The starting design was a two-helix minibinder modelled against a DNA binding domain protein, with its first helix supplying most of the interface.

Target: MARDRANISIDIWSDADFRDLTPQAQALYFKLVSHPKLDYCGCVEFHPGRLAAMSREMTSGDVMVAAQELADKWFCVFDQTTDEVLVRSWVRHDGLMRQPRLAVSMAKAYGAIASNKIRAVVVHELQRYKKANKDLPAWEKPQVMTVLKQPAVAVRETKTELTWDFPGFLPFADMATTDATGNV

Starting binder: SDGLTPEQREEREDQLMFNMIKLDMMLKILIAAAGSGELREALQEALKANQEAMDAAFKAFPN

Folding the sequences together gives this model.
């Protein structure tokens, strides 16, 4: 059977795709993949301040720039209204869906995702994996079947401009030098 | 008889298997970053070893 073809179809990014990321985006992606709270769907809370605190010179603004790059290049999907991030193709990892217990755990984690956008991307990624891997016991699990029937959206349809605001931010630094008390 | 309930034992097994998946992804990241040379080849050997361990764990834990 075409085991080499299945392996090729499962890779979510090439070495070239990853190396095209800036060092800061690579570091953020690594932190997300290794995150202790990453769930079975590949979803985790996204708090830029907490992530920035893990590195000496990284600010929350630096995290947001890196996050935008990961979103632009389809490595991750962010939802700022729910404070969630998805490692996009986590559910397409062979070690996950080829183990039925983990597939059921993934289906349970799906139910805990607050973001409708992230849930829809998970379903789409799962449908893609099933199309390439039709004969797995996981597809017969009721919990997995229920997830597969939910709304699905391709990641390219979810492109989002990330934003952040913080008190006292002045986008025009030259304008911020005026003394409010005048000529005292 | 390790004092764990069946549910607690399954959860520990599932966490182990999930952590092996995390390690698989982390090794793939490091391989991409290494680019070429002896470091890349050593990391690819580590990836193969972890994939073999994952296969062994999946066979050892009931479905």
């Amino acid at each position: 059977m075409a085991r080499d073809r299945a392996n090729i179809s499962i890779d979510i990014w090439s070495d070239a795709d990853f190396r095209d990321l800036t060092p800061q985006a690579q570091a953020l992606y690594f932190k997300l993949v290794s995150h202790p709270k990453l769930d079975y769907c590949g979803c985790v809370e996204f708090h830029p301040g907490r992530l920035a605190a893990m590195s000496r010179e990284m600010t929350s603004g630096d995290v947001m720039v890196a996050a935008q790059e990961l979103a632009d290049k389809w490595f991750c999907v962010f939802d700022q209204t729910t404070d969630e991030v998805l490692v996009r193709s986590w559910v397409r990892h062979d070690g996950l869906m080829r183990q039925p217990r983990l597939a059921v755990s993934m289906a349970k984690a799906y139910g805990a995702i607050a973001s409708n956008k992230i849930r829809a991307v998970v379903v789409h990624e799962l449908q893609r994996y099933k199309k390439a891997n039709k004969d797995l016991p996981a597809w017969e699990k009721p919990q997995v079947m229920t997830v597969l029937k939910q709304p699905a959206v391709a990641v390219r349809e979810t492109k989002t401009e990330l934003t952040w605001d913080f008190p006292g931010f002045l986008p025009f630094a030259d304008m911020a030098t005026t003394d409010a008390t005048g000529n005292v | 008889s390790d004092g764990l309930t069946p549910e607690q034992r399954e959860e520990r097994e599932d966490q182990l298997m999930f952590n092996m998946i995390k390690l698989d992804m982390m090794l793939k990241i490091l391989i991409a970053a290494a680019g070429s040379g002896e470091l890349r080849e050593a990391l690819q050997e580590a990836l193969k070893a972890n994939q073999e361990a994952m296969d062994a764990a999946f066979k050892a834990f009931p479905n």

At one end of that helix, Glu13 and Asp14 formed salt bridges with target Arg101. In the middle, Phe18, Ile21, Lys22 and Met25 gathered around target Trp90, and farther along, Ile29 and Ala32 met an aromatic patch including target Trp13 and Phe18. Residues belong to the binder unless marked as the target's.

All structures, and the binding outcomes drawn from them, were computed rather than measured. Each variant was built from and compared with the best design so far, called the reference.

## Variant 1

Benchmarked against the starting design, the variant with histidine in place of Phe18 and valine in place of Ala57 ranked higher for predicted binding. His18 gave up target Leu38 but still packed against target Asp39, Tyr40 and Trp90, and added a hydrogen bond to Trp90. A polar ring plausibly suited this partly polar site. Val57 made no lasting contact, though neither substitution was tested alone. Both entered the reference.

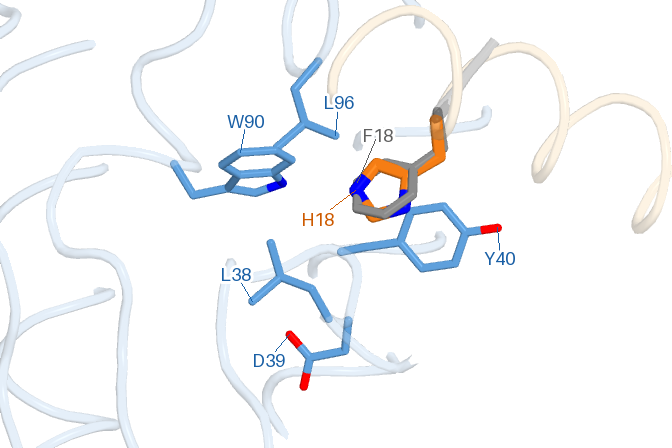
Histidine in place of Phe18 near target Asp39, Tyr40 and Trp90; close-ups show old side chains gray, new ones orange and target residues blue. Dashes in these pictures mark polar contacts in a single prediction; the text follows the consensus of the predictions, so the two can differ.

## Variant 2

With tyrosine in place of Asp14, aspartate in place of Ala32 and tyrosine in place of Phe58, the variant was a far weaker predicted binder. It could not be placed reliably. Asp14 had paired with target Arg101, while Ala32 and Phe58 had made largely nonpolar contacts, so lost charge pairing or buried polar groups could have been responsible.

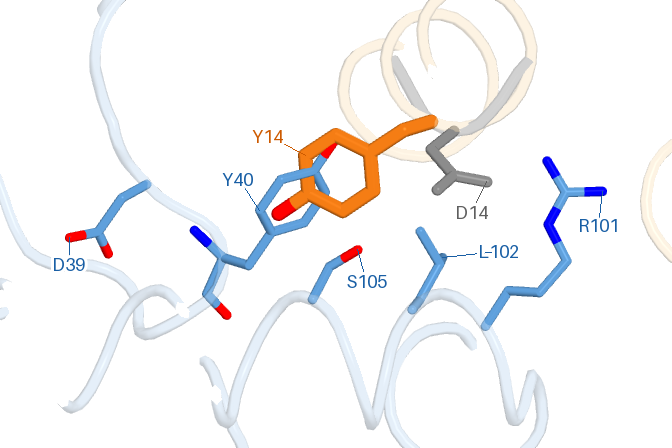
Tyrosine in place of Asp14, overlaid on the reference pose near target Arg101 and Leu102.

## Variant 3

With alanine in place of Lys22 and glutamine in place of Asn63, predicted binding diminished sharply. No dependable pose emerged. Lys22 had lain against target Trp90 and hydrogen-bonded to the backbone of target His35 and Pro36, a reach alanine lacks. That seemed the likelier cause, although Asn63 had touched target Pro100.

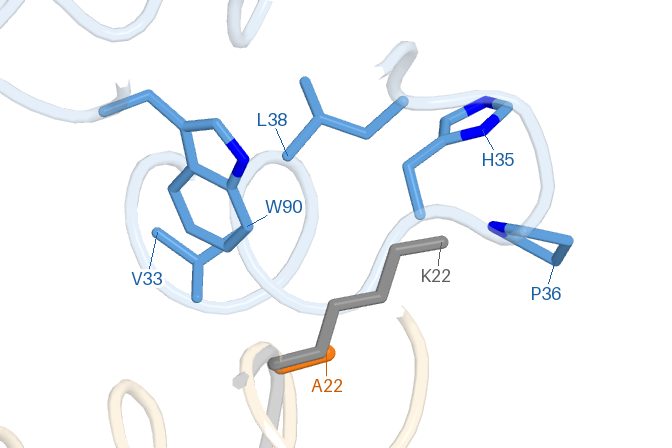
Alanine in place of Lys22, overlaid on the reference pose near target His35, Pro36 and Trp90.

## Variant 4

Bearing proline in place of Ala34, glutamate in place of Asp55 and lysine in place of Ala56, the binder was predicted to bind with essentially unchanged strength. Pro34 lost a backbone hydrogen bond to target Arg19 and only grazed target Gln26, while positions 55 and 56 stayed off the interface. Arg40's salt bridge to target Asp15 also vanished, apparently at little cost. The reference stood.

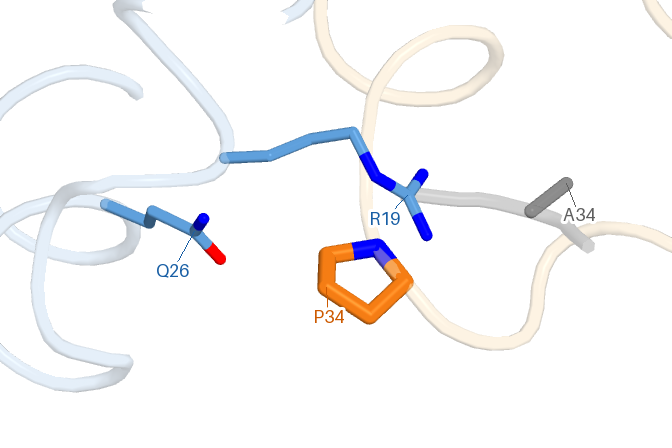
Proline in place of Ala34 near target Arg19 and Gln26, with the old binder overlaid on the new pose.

## Variant 5

The variant with glutamate in place of Lys48 and phenylalanine in place of Gln51 ranked far lower for predicted binding. Its placement was uncertain. Neither original residue had steadily touched the target, so the contacts offered no explanation.

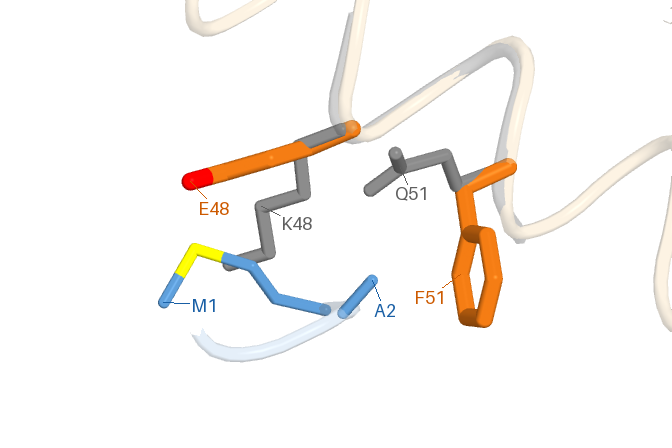
Glutamate in place of Lys48 and phenylalanine in place of Gln51, overlaid on the reference pose near target Met1 and Ala2.

## Variant 6

With asparagine in place of Asp14, proline in place of Ala34 and lysine in place of Ala56, the variant was a stronger predicted binder than the reference. Asn14 surrendered the salt bridge but packed against target Tyr40, Arg101 and Leu102 and hydrogen-bonded to target Ser105. Pro34 rested on target Arg19, and Lys56 remained clear of the target.

Since those two had brought no gain in variant 4, alongside Glu55, Asn14 was the probable source. A neutral amide may tolerate partial burial better than a carboxylate. All three substitutions entered the reference.

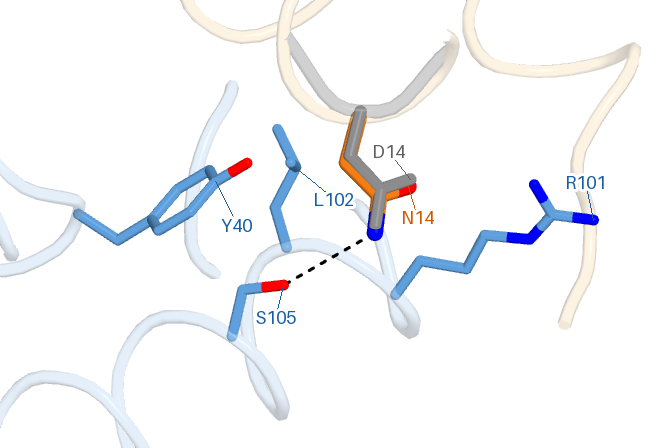
Asparagine in place of Asp14 among target Tyr40, Arg101, Leu102 and Ser105.

## Variant 7

With alanine in place of Glu11, histidine in place of Asn14 and serine in place of Ala32, predicted binding fell steeply. Ala11 lost the hydrogen bond to target Tyr40. His14 kept asparagine's partners and added a hydrogen bond to target Arg101, while Ser32 hydrogen-bonded to target Asp15 but no longer to target Arg19. Phe58 and Phe61 also lost contacts with target Gln99 and Arg101, respectively. New hydrogen bonds thus did not guarantee improvement, and no single cause stood out.

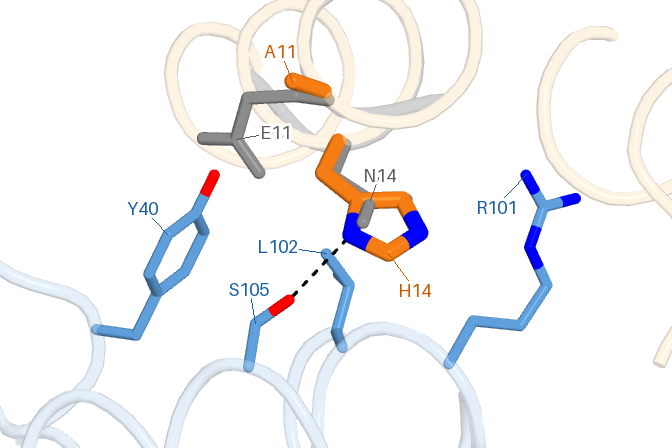
Histidine in place of Asn14 and alanine in place of Glu11 near target Tyr40, Arg101 and Ser105.

## Variant 8

Bearing histidine in place of Asn50 and glutamate in place of Asp55, the binder was predicted to bind much less strongly. It had no convincing pose, although neither position had been at the interface. Glu55 had been tolerated in variant 4, so suspicion fell on His50, perhaps through an effect on the binder's fold.

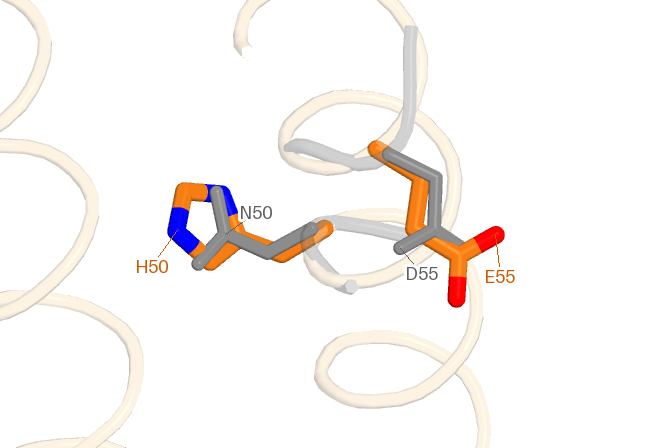
Histidine in place of Asn50 and glutamate in place of Asp55, overlaid on the reference pose with no target residue nearby.

## Variant 9

The variant with alanine in place of Arg12 and glutamate in place of Gln44 ranked about level with the reference for predicted binding. Neither position engaged the target. Asn14's hydrogen bond to target Ser105 and Lys22's to target Pro36 disappeared, suggesting that neither was essential. The reference was retained.

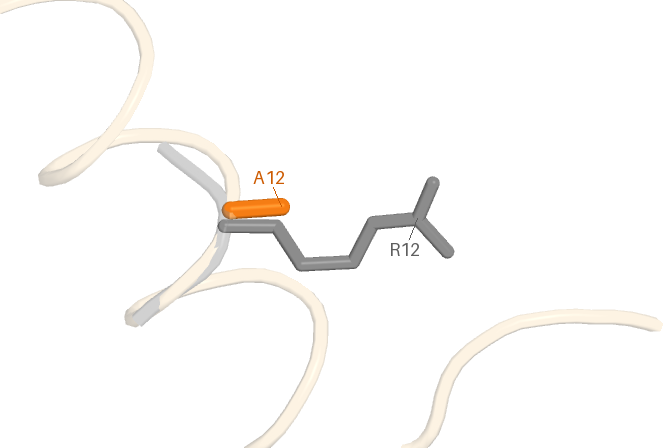
Alanine in place of Arg12, with no target residue nearby.

## Variant 10

With glutamate in place of Gln8 and glutamate in place of Asp55, the variant was a roughly equivalent predicted binder. Both positions lay off the interface, which presumably left the added charge harmless. Neither substitution was kept.

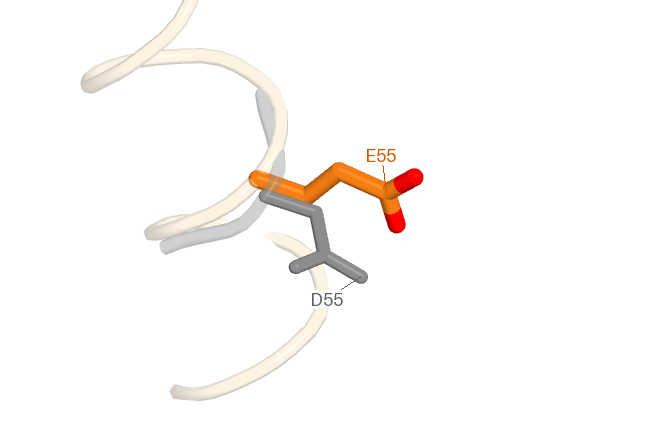
Glutamate in place of Asp55, with no target residue nearby.

## Variant 11

With aspartate in place of Glu11 and alanine in place of Gln15, predicted binding was largely preserved. Both original residues had hydrogen-bonded to target Tyr40. The shorter Asp11 scarcely reached it, while Ala15 had a backbone hydrogen bond to it, so the long side chains appeared dispensable. The reference stayed.

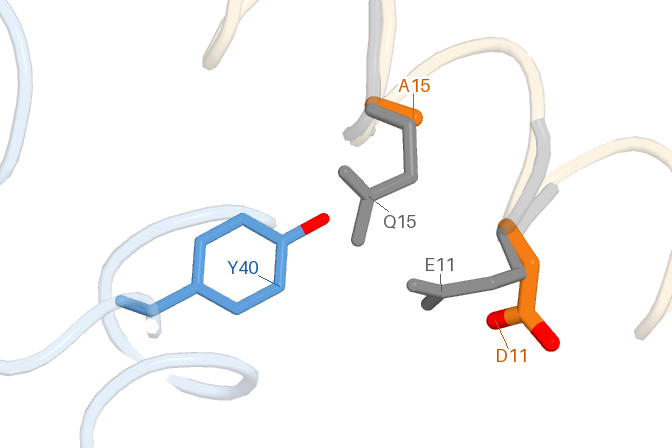
Aspartate in place of Glu11 and alanine in place of Gln15 beside target Tyr40.

## Variant 12

Bearing lysine in place of Glu10, tyrosine in place of Glu13 and arginine in place of Met26, the binder was predicted to bind far less strongly. No reliable complex emerged. Both glutamates had met target Arg101, Glu13 through a salt bridge, and Met26 had packed against target Phe30 and Ser34. Charge repulsion, the lost bridge or a charge on that nonpolar contact could each have contributed.

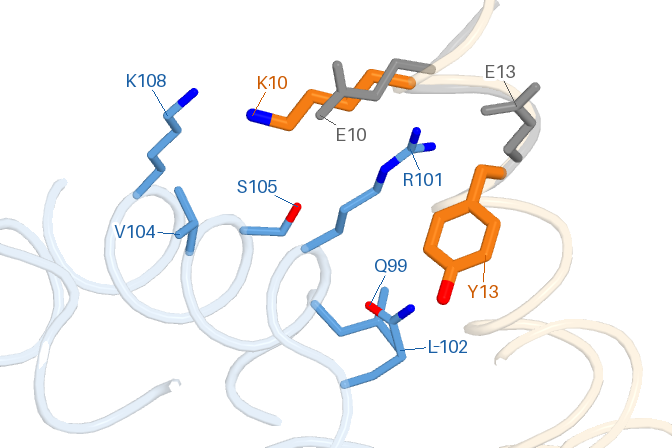
Lysine in place of Glu10 and tyrosine in place of Glu13, overlaid on the reference pose near target Arg101 and Lys108.

## Variant 13

The variant with alanine in place of Arg12, leucine in place of Ala53 and glutamate in place of Asp55 ranked about equally with the reference for predicted binding. None of these positions held the target, and Met25's lost contact with target Val33 seemed to matter little. Nothing was carried forward.

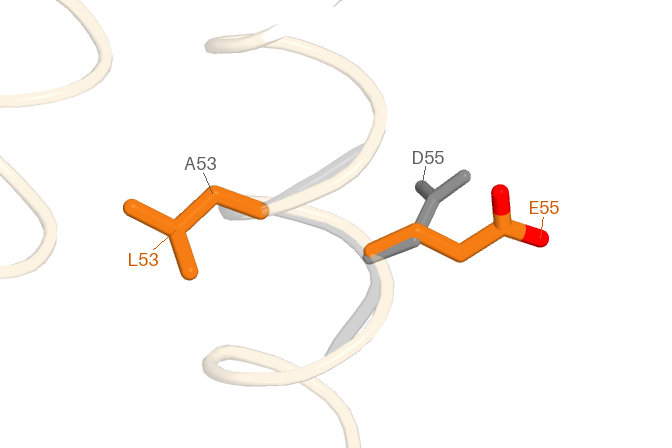
Leucine in place of Ala53 and glutamate in place of Asp55, with no target residue nearby.

## Variant 14

With aspartate in place of Glu10 and tyrosine in place of Lys22, the variant was a much weaker predicted binder. Its pose was unreliable. Aspartate kept the charge beside target Arg101, whereas a rigid ring could hardly mimic lysine's flexible reach to the target backbone. Together with variant 3, this pointed toward Lys22 without isolating it.

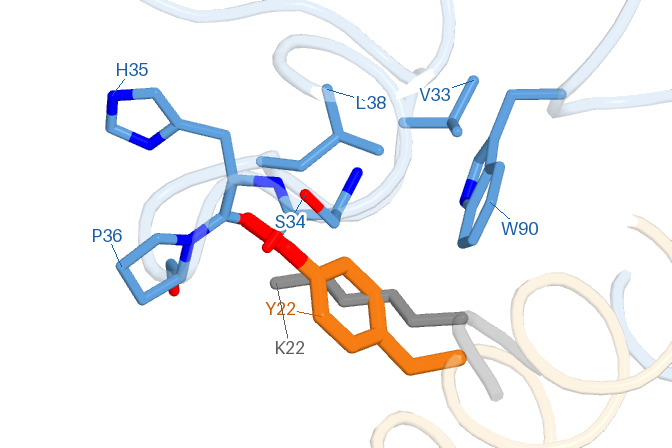
Tyrosine in place of Lys22 near target His35, Pro36 and Trp90.

## Variant 15

With tyrosine in place of Ile29 and tryptophan in place of Phe61, predicted binding dropped greatly. The binder found no well-defined position. Ile29 had nestled among target Trp13, Phe18, Tyr29, Phe30 and Val33, where tyrosine may have been too large. Tryptophan may likewise have disturbed Phe61's packing on target Arg101.

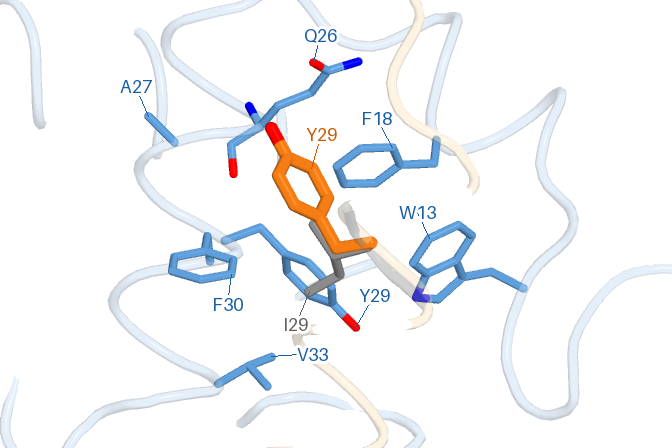
Tyrosine in place of Ile29, overlaid on the reference pose among target Trp13, Phe18, Tyr29 and Phe30.

## Variant 16

Bearing threonine in place of Ile29 and glutamate in place of Leu30, the binder was expected to bind far less strongly. Its docking was uncertain. Threonine probably underfilled the aromatic pocket with a more polar group, while glutamate put a charge where Leu30 had covered target Phe30.

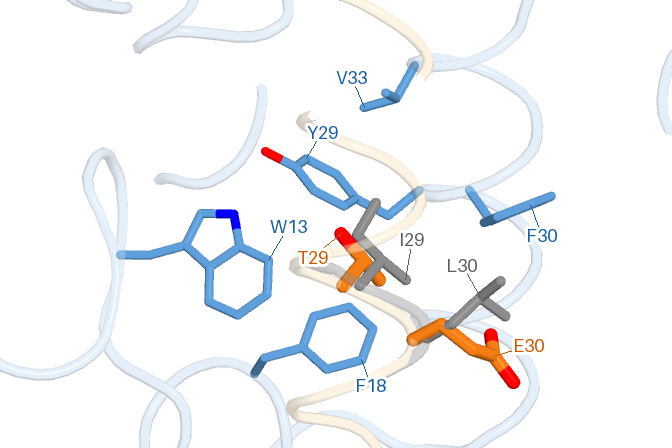
Threonine in place of Ile29 and glutamate in place of Leu30, overlaid on the reference pose near target Trp13 and Phe30.

## Variant 17

The variant with glutamate in place of Ile21, tyrosine in place of Phe61 and serine in place of Pro62 ranked far lower for predicted binding. It lacked a trustworthy pose. Ile21 had packed against target Trp90, His93, Gly95 and Leu96, where burying a carboxylate would probably be costly. Pro62 had only brushed target Pro100, but Phe61 had also been replaced in variant 15 and remained a suspect.

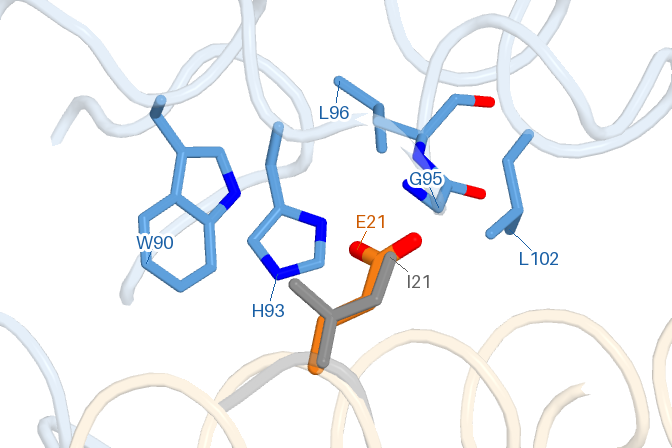
Glutamate in place of Ile21, overlaid on the reference pose near target Trp90, His93 and Leu96.

## What the target wanted

Variant 6 was the best overall, with a confidently modelled interface and far better predicted binding than the start. It carried Asn14, His18, Pro34, Lys56 and Val57.

Final binder: SDGLTPEQREERENQLMHNMIKLDMMLKILIAAPGSGELREALQEALKANQEAMDKVFKAFPN

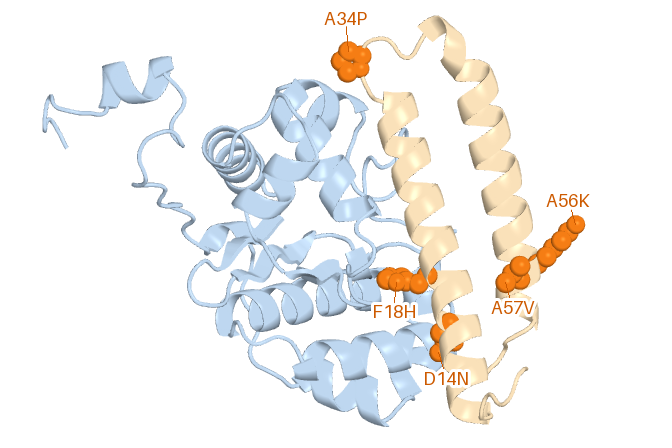
The final complex, with the target pale blue, the binder pale orange and side chains differing from the start as orange spheres.

The predictions favored a nonpolar core along the first helix: Ile21 and Met25 against target Trp90, Met26 and Leu30 on target Phe30, and a medium-sized Ile29 and small Ala32 at the aromatic patch. Around it they favored a polar ring at 18, a long, flexible lysine at 22, a small neutral amide at 14 and an acidic Glu13 facing target Arg101. Met17, Phe58 and Phe61 added packing around target Gln99, Arg101 and Leu102.

They argued against charges in the core, larger or more polar residues at 29, replacing Lys22 and adding positive charge near target Arg101, though each lesson came from combined substitutions. Positions 8, 12, 44, 53, 55 and 56 tolerated the changes tried, but the predicted losses involving 48, 50 and 51 warned that residues without target contacts were not automatically safe to alter.